# Mutating a nanobody against a plant arginine methyltransferase

The site on this type I protein arginine methyltransferase from green plants poses a mixed chemical problem. Acidic side chains and exposed backbone, which need polar partners once they are covered, lie directly beside nonpolar residues on a strand and a loop. The binder, a 113-residue nanobody, has to accommodate both. All structures and outcomes described here are model predictions, untested by experiment.

Target sequence: MLEDHKRTGAYFQAVMSNRRQFLNKVVLDVGTGSGILSIFAAKAGAKKVYAVEATDMAQHARKLVAHNKLENVIEVIQGTIETIDLPEKVDIIISEWMGYFLLRESMLDSVLVARDKFLKPGGALYPSHANMSEQC

Starting nanobody: DVQLVESGGGLVQPGGSLRLSCAASESIASFLLMAWYRQGPGEQRELVAVIFSNGNTFYADSVKGRFTISRDNAKNMVYLLMSNLRPEDTAVYYCNRGASGPWGQGTQVTVSS

Predicted complex (target, then binder):
Amino acid sequence: MLEDHKRTGAYFQAVMSNRRQFLNKVVLDVGTGSGILSIFAAKAGAKKVYAVEATDMAQHARKLVAHNKLENVIEVIQGTIETIDLPEKVDIIISEWMGYFLLRESMLDSVLVARDKFLKPGGALYPSHANMSEQC
Amino acid sequence: DVQLVESGGGLVQPGGSLRLSCAASESIASFLLMAWYRQGPGEQRELVAVIFSNGNTFYADSVKGRFTISRDNAKNMVYLLMSNLRPEDTAVYYCNRGASGPWGQGTQVTVSS
């Protein structure tokens, strides 16, 4: 977490700069890690966040969610996108790896699976490709 | 392999109550979640309530405070207690362990004066 402080700050600013996009939305966080992006989405007003993490980092994410008193918004799920189901399709997909402008092949595969399985028609991957292109 | 059978629907007056039941053919204790959905005439199926294996619950805004989801792992049953029913709650109700299906026949709830 501390060694990723610059990356975490950039994700936080991206979420808070666009917090209207999250208001009352259902969010899927692919590979939540510590849960920090899910916490940002919840604080931006998301109605529900499904925070999926395959590793035992899910236990740390649950603790961070509880510390922030966001258990009623964020459900942490240990599992892979490929193998789980969710109770609903989602409006927005976020992932720590999208802050790298989709540079990593393995993250892209999991995000595309999540999009195909869980994203509603008209839903968004956040930050979107168009938003990242404008920053260049 | 897991079969889920919905029951307990019926005709009820506005303000009335019903309890829906979902009987599973095998243990539900290891399921990540169980949920209730509904589909009104000409509508898409929508999520009504969720209960996760850790006991956490979530409800659609339209039913908060009126509906309660619960589970009984020993009986392999999931319930939806519906109170203060409104005509807008008229739908076929389905239970499932996620949004992907497969779907059973459901149980009809009709709220009419």

Residues are numbered sequentially along each chain, without an antibody numbering scheme. At the start, the nanobody's L33, Y37, L47 and V50 gather around target P87, its CDR2 loop meets target E75, and its CDR3 loop hydrogen-bonds to target D85 and L86. Each mutant is made from, and compared with, the working design, the best found so far.

## 1. G98M

Computed against the working design, G98M is strongly negative for binding. G98 in CDR3 only grazes target D85 and L86, and the methionine mutant cannot be placed reliably on the target. A side chain here may crowd the target loop or restrict a backbone shape that glycine allows.

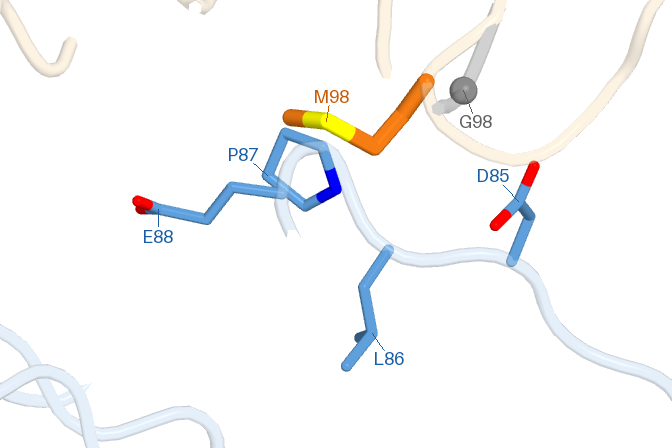
G98M near target D85, L86, P87 and E88, laid onto the earlier pose, with the old side chain gray, the new one orange and target residues blue. Dashes in these pictures mark polar contacts in a single prediction; some don't hold up in repeat predictions, and the text doesn't count them.

## 2. S100Y

Under S100Y, predicted binding is much worse. S100 in CDR3 hydrogen-bonds to target D85 through both backbone and side chain, whereas the mutant has no dependable pose. Tyrosine keeps a hydroxyl, but probably holds it too far out to replace that short link.

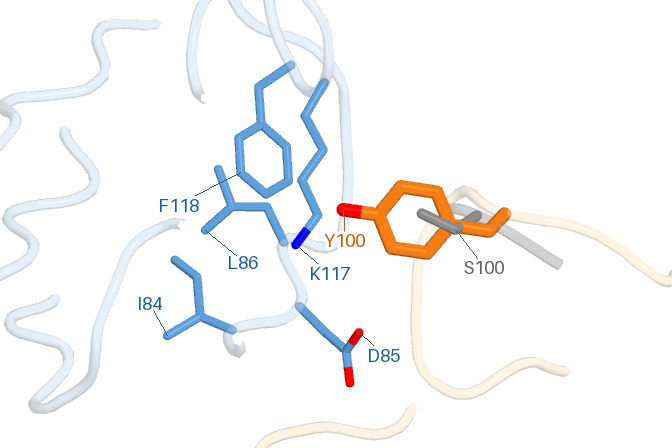
S100Y with target I84, D85, L86, K117 and F118.

## 3. L32F

With L32F, the nanobody is expected to grip the target far less well. L32 in CDR1 rests against I77 on a target strand; with phenylalanine, the binding arrangement becomes uncertain. The rigid ring may be too bulky for this spot.

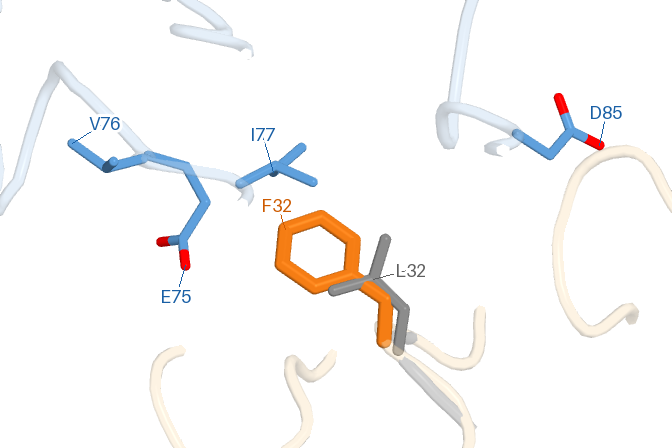
L32F laid onto the earlier pose, near target E75, V76, I77 and D85.

## 4. L33F/F58W

The L33F/F58W mutant roughly matches the working design in predicted affinity and is not kept. In CDR1, F33 retains leucine's contacts with target L86 and P87 and adds D85. In CDR2, W58 still touches target K48 but gives up N72 and E75, while the nanobody's F52 loses target Y50. Gains and losses may cancel, but the two mutations cannot be judged separately.

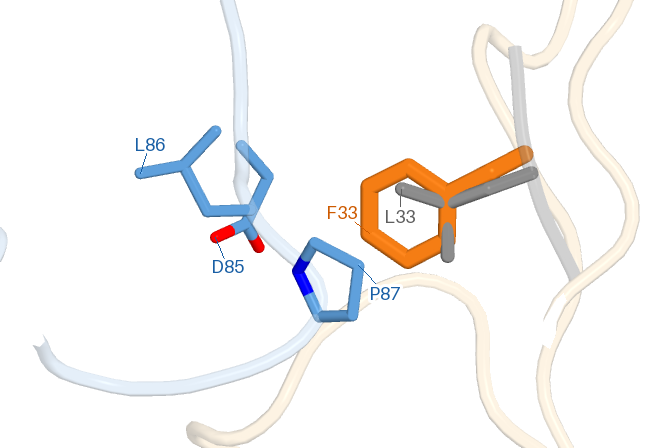
L33F with target D85, L86 and P87.

## 5. L33P

L33P brings a steep drop in predicted affinity. Leucine's nonpolar contact with target L86 and P87 gives way to an unresolved pose. Proline has less reach and lacks a backbone NH, so it may both weaken the packing and distort CDR1.

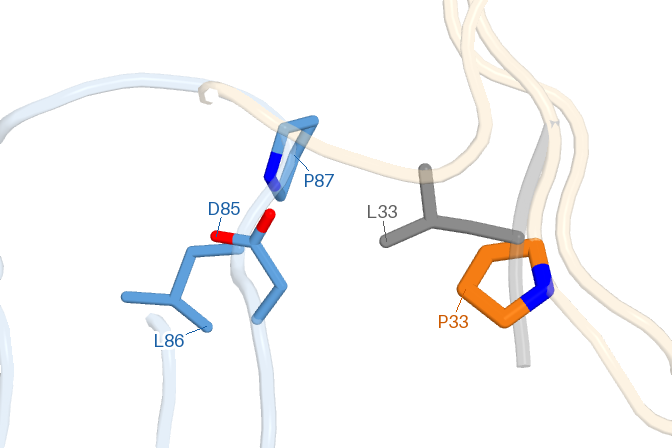
L33P laid onto the earlier pose, beside target D85, L86 and P87.

## 6. F52Q

The computed effect of F52Q on binding is strongly unfavorable. F52 in CDR2 lies against target Y50 and E75, and the glutamine mutant finds no convincing placement. A flexible amide could hydrogen-bond to E75, yet it appears to be a poor substitute for the ring's broad surface.

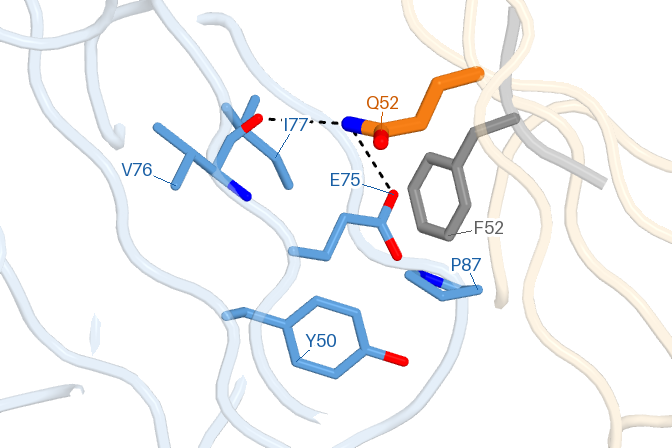
F52Q with target Y50, E75, V76, I77 and P87.

## 7. F52K

Under F52K, modelled binding again falls sharply. A positive charge beside target E75 looks complementary, but the model yields no trustworthy complex to replace the ring's contacts with target Y50 and E75. Shape seems to matter more here than charge.

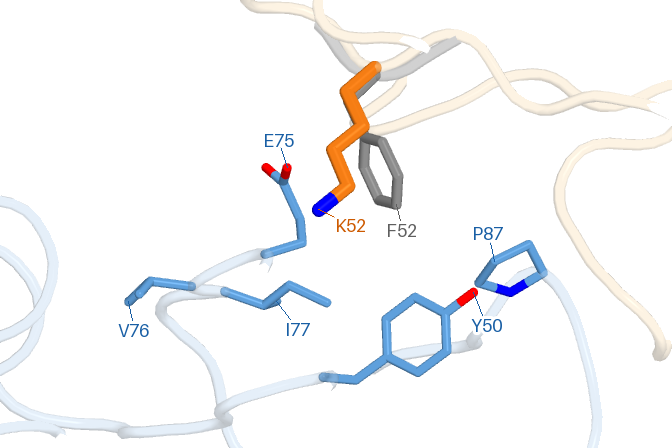
F52K laid onto the earlier pose, near target Y50, E75, V76, I77 and P87.

## 8. F52Y/A99W

With F52Y/A99W, the predicted grip is much weaker, and the pose is uncertain. Tyrosine adds a hydroxyl to the ring facing target Y50 and E75. Tryptophan adds bulk in CDR3, where the A99 backbone hydrogen-bonds to target D85 and the L86 backbone. Either change could be responsible.

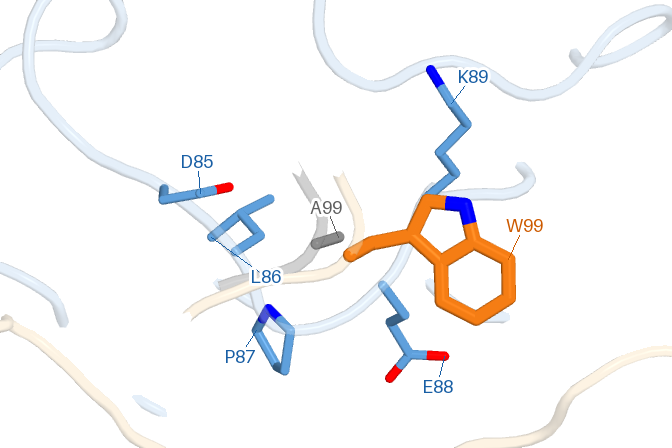
A99W with target D85, L86, P87, E88 and K89.

## 9. F58G

F58G increases predicted affinity and becomes the working design. F58 touches target K48, N72 and E75, whereas glycine makes no lasting contact. Meanwhile, the nanobody's L32 gains a contact with target I84. Removing the ring may let the nanobody settle more favorably, although the contacts alone do not establish the cause.

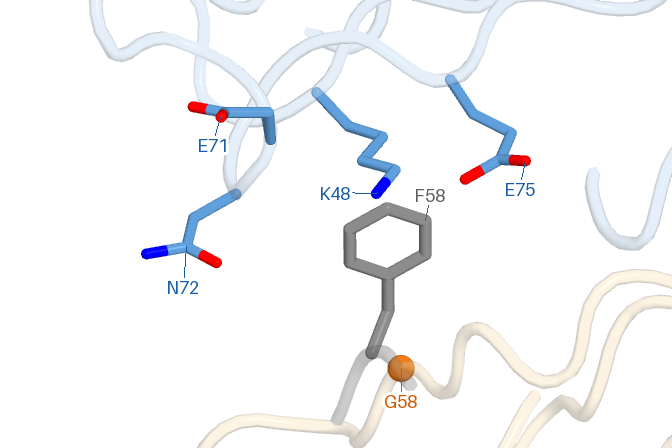
F58G with target K48, E71, N72 and E75.

## 10. L33I/G98H

L33I/G98H shifts predicted affinity far downward. Isoleucine reshapes the side chain against target L86 and P87, and histidine puts a ring where glycine skims target D85 and L86. No reliable pose results. Crowding at position 98 would agree with G98M, but this mutant alone cannot assign the loss.

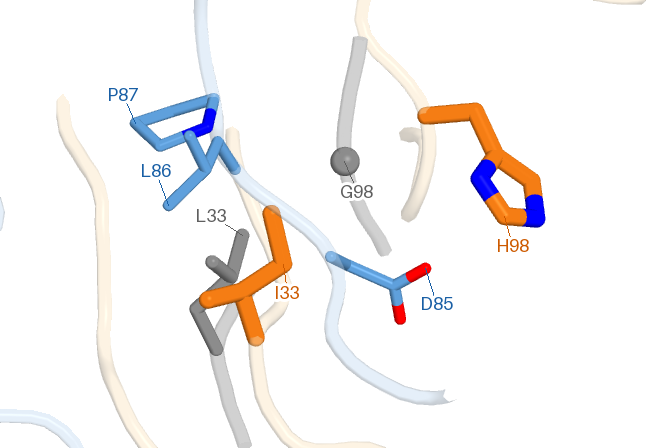
L33I/G98H with target D85, L86 and P87.

## 11. G98L/S100N

Relative to the working design, G98L/S100N is computed to be very damaging to binding, and its placement is unclear. Leucine adds bulk beside target D85 and L86, while asparagine changes the length and geometry of the group that hydrogen-bonds to D85. Both mutations could disturb CDR3, and their effects are not separable.

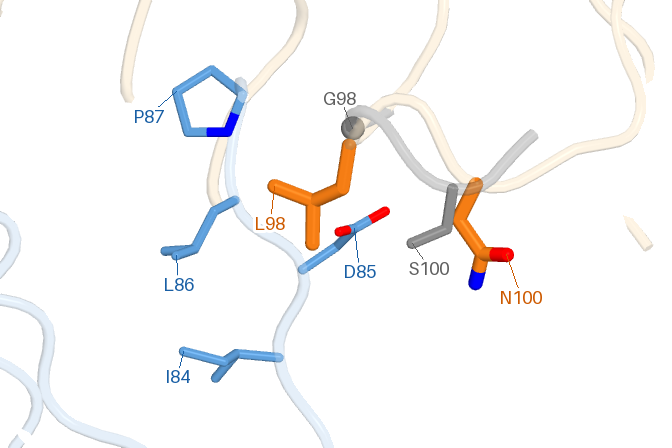
G98L/S100N laid onto the earlier pose, near target I84, D85, L86 and P87.

## 12. L33I

Under L33I alone, predicted binding is worse. I33 still touches target L86 and P87, but the nanobody's F52 loses the contact it makes with P87 in the working design. Branching next to the backbone, absent in leucine and phenylalanine, may disturb this cluster. The loss is smaller than with L33I/G98H, which implicates histidine in that larger decline.

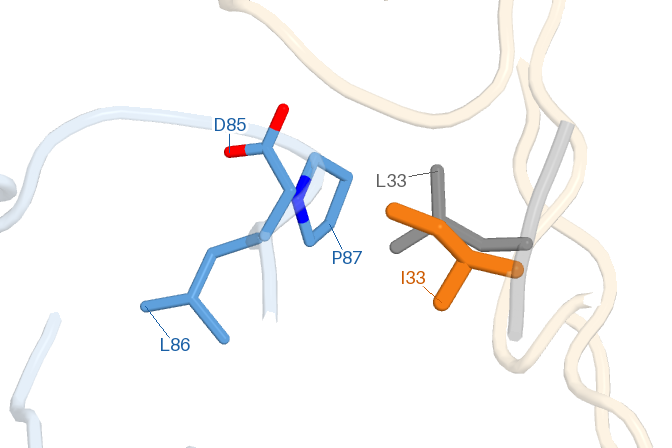
L33I with target D85, L86 and P87.

## 13. L32Q/A99V

With L32Q/A99V, the nanobody is predicted to grip better, and both mutations enter the working design. Q32 trades leucine's contacts with target I77 and I84 for a hydrogen bond to the target Q78 backbone. V99 preserves alanine's backbone hydrogen bonds and its contact with target E88, and also reaches target K89 and the helix residue F118. The nanobody's N56 loses packing against target E75 but keeps its hydrogen bond. The new polar link and the added nonpolar surface are both plausible contributors, and neither is tested alone.

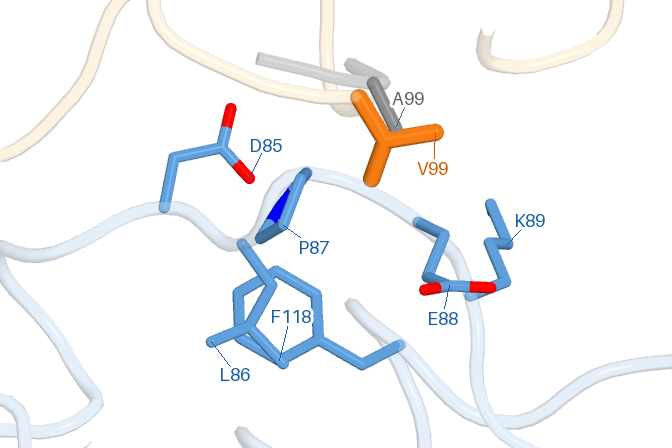
A99V with target D85, L86, P87, E88, K89 and F118.

## 14. V50R

The V50R mutant has far lower predicted affinity than the working design. Like valine, R50 in CDR2 touches target P87, and it also forms a salt bridge with target E75. However, its charge comes close to target K48, and the nanobody's N54 loses its hydrogen bond to E75. Repulsion and the lost bond probably outweigh the new ion pair.

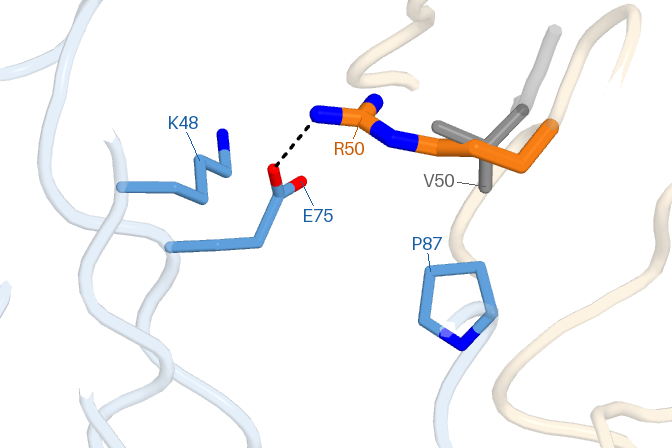
V50R with target K48, E75 and P87.

## 15. F52I

F52I causes a large fall in predicted affinity. In the working design, F52 spans target E75 and P87, but isoleucine touches only E75. Nonpolar character alone seems insufficient without the ring's reach from strand to loop.

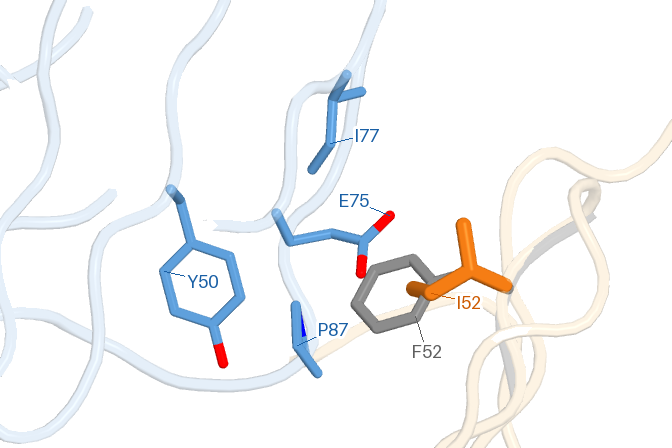
F52I with target Y50, E75, I77 and P87.

## 16. V99N/G101T

In computation, V99N/G101T is markedly negative for binding, and the nanobody adopts a different pose. Position 99 loses its backbone hydrogen bonds to target D85 and L86 and its packing with E88, K89 and F118, and N99 merely brushes target L112. Neither glycine nor threonine at 101 contacts the target consistently. Lost nonpolar surface or a reshaped CDR3 could explain the shift.

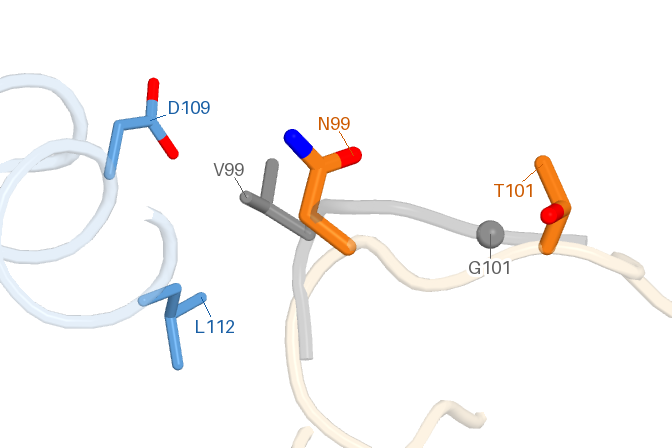
V99N/G101T with target D109 and L112, the earlier nanobody laid onto the new pose.

## 17. F52L

Under F52L, predicted binding is far weaker. Leucine keeps the contact with target E75 but loses P87, and the hydrogen bonds from the nanobody's N54 and N56 to E75 both disappear. This suggests that the ring also helps position CDR2.

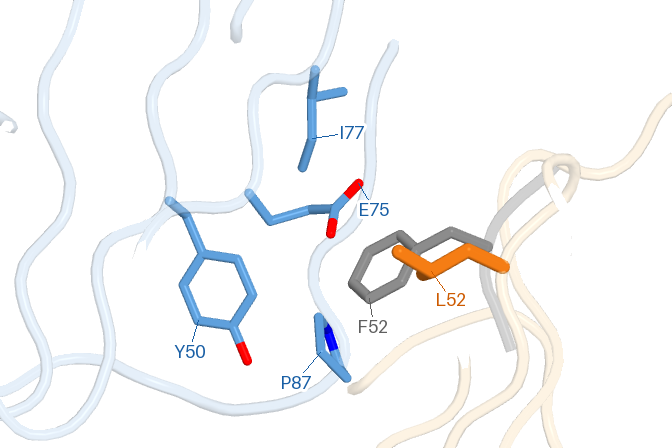
F52L with target Y50, E75, I77 and P87.

## The resulting design and what the target favors

The best design carries L32Q/F58G/A99V. It is predicted to bind far better than the starting nanobody, with moderate confidence in the modelled interface.

Final sequence: DVQLVESGGGLVQPGGSLRLSCAASESIASFQLMAWYRQGPGEQRELVAVIFSNGNTGYADSVKGRFTISRDNAKNMVYLLMSNLRPEDTAVYYCNRGVSGPWGQGTQVTVSS

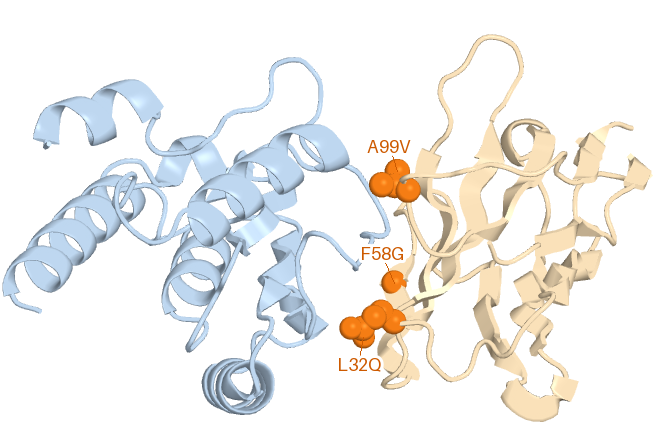
The final complex, with the target pale blue, the nanobody pale orange and side chains that differ from the start as orange spheres.

The predictions favor a nonpolar cradle around target P87, formed by the nanobody's L33, Y37, L47, V50 and F52, with Y37 also hydrogen-bonding to the P87 backbone. Position 52 prefers phenylalanine, which bridges to target E75, while N54 and N56 supply that acid with neutral hydrogen-bond donors. Along target D85 and L86, the favored CDR3 has glycine at 98, backbone hydrogen bonds from 99 and a small hydroxyl at 100. Valine at 99, reaching target F118, and glutamine at 32, bonding to the target Q78 backbone, are favored as a pair. Position 58 does better without its ring.

The predictions disfavor added bulk at 98 or 100, phenylalanine at 32, proline or isoleucine at 33, polar or aliphatic replacements at 52, and arginine at 50, where its charge approaches target K48.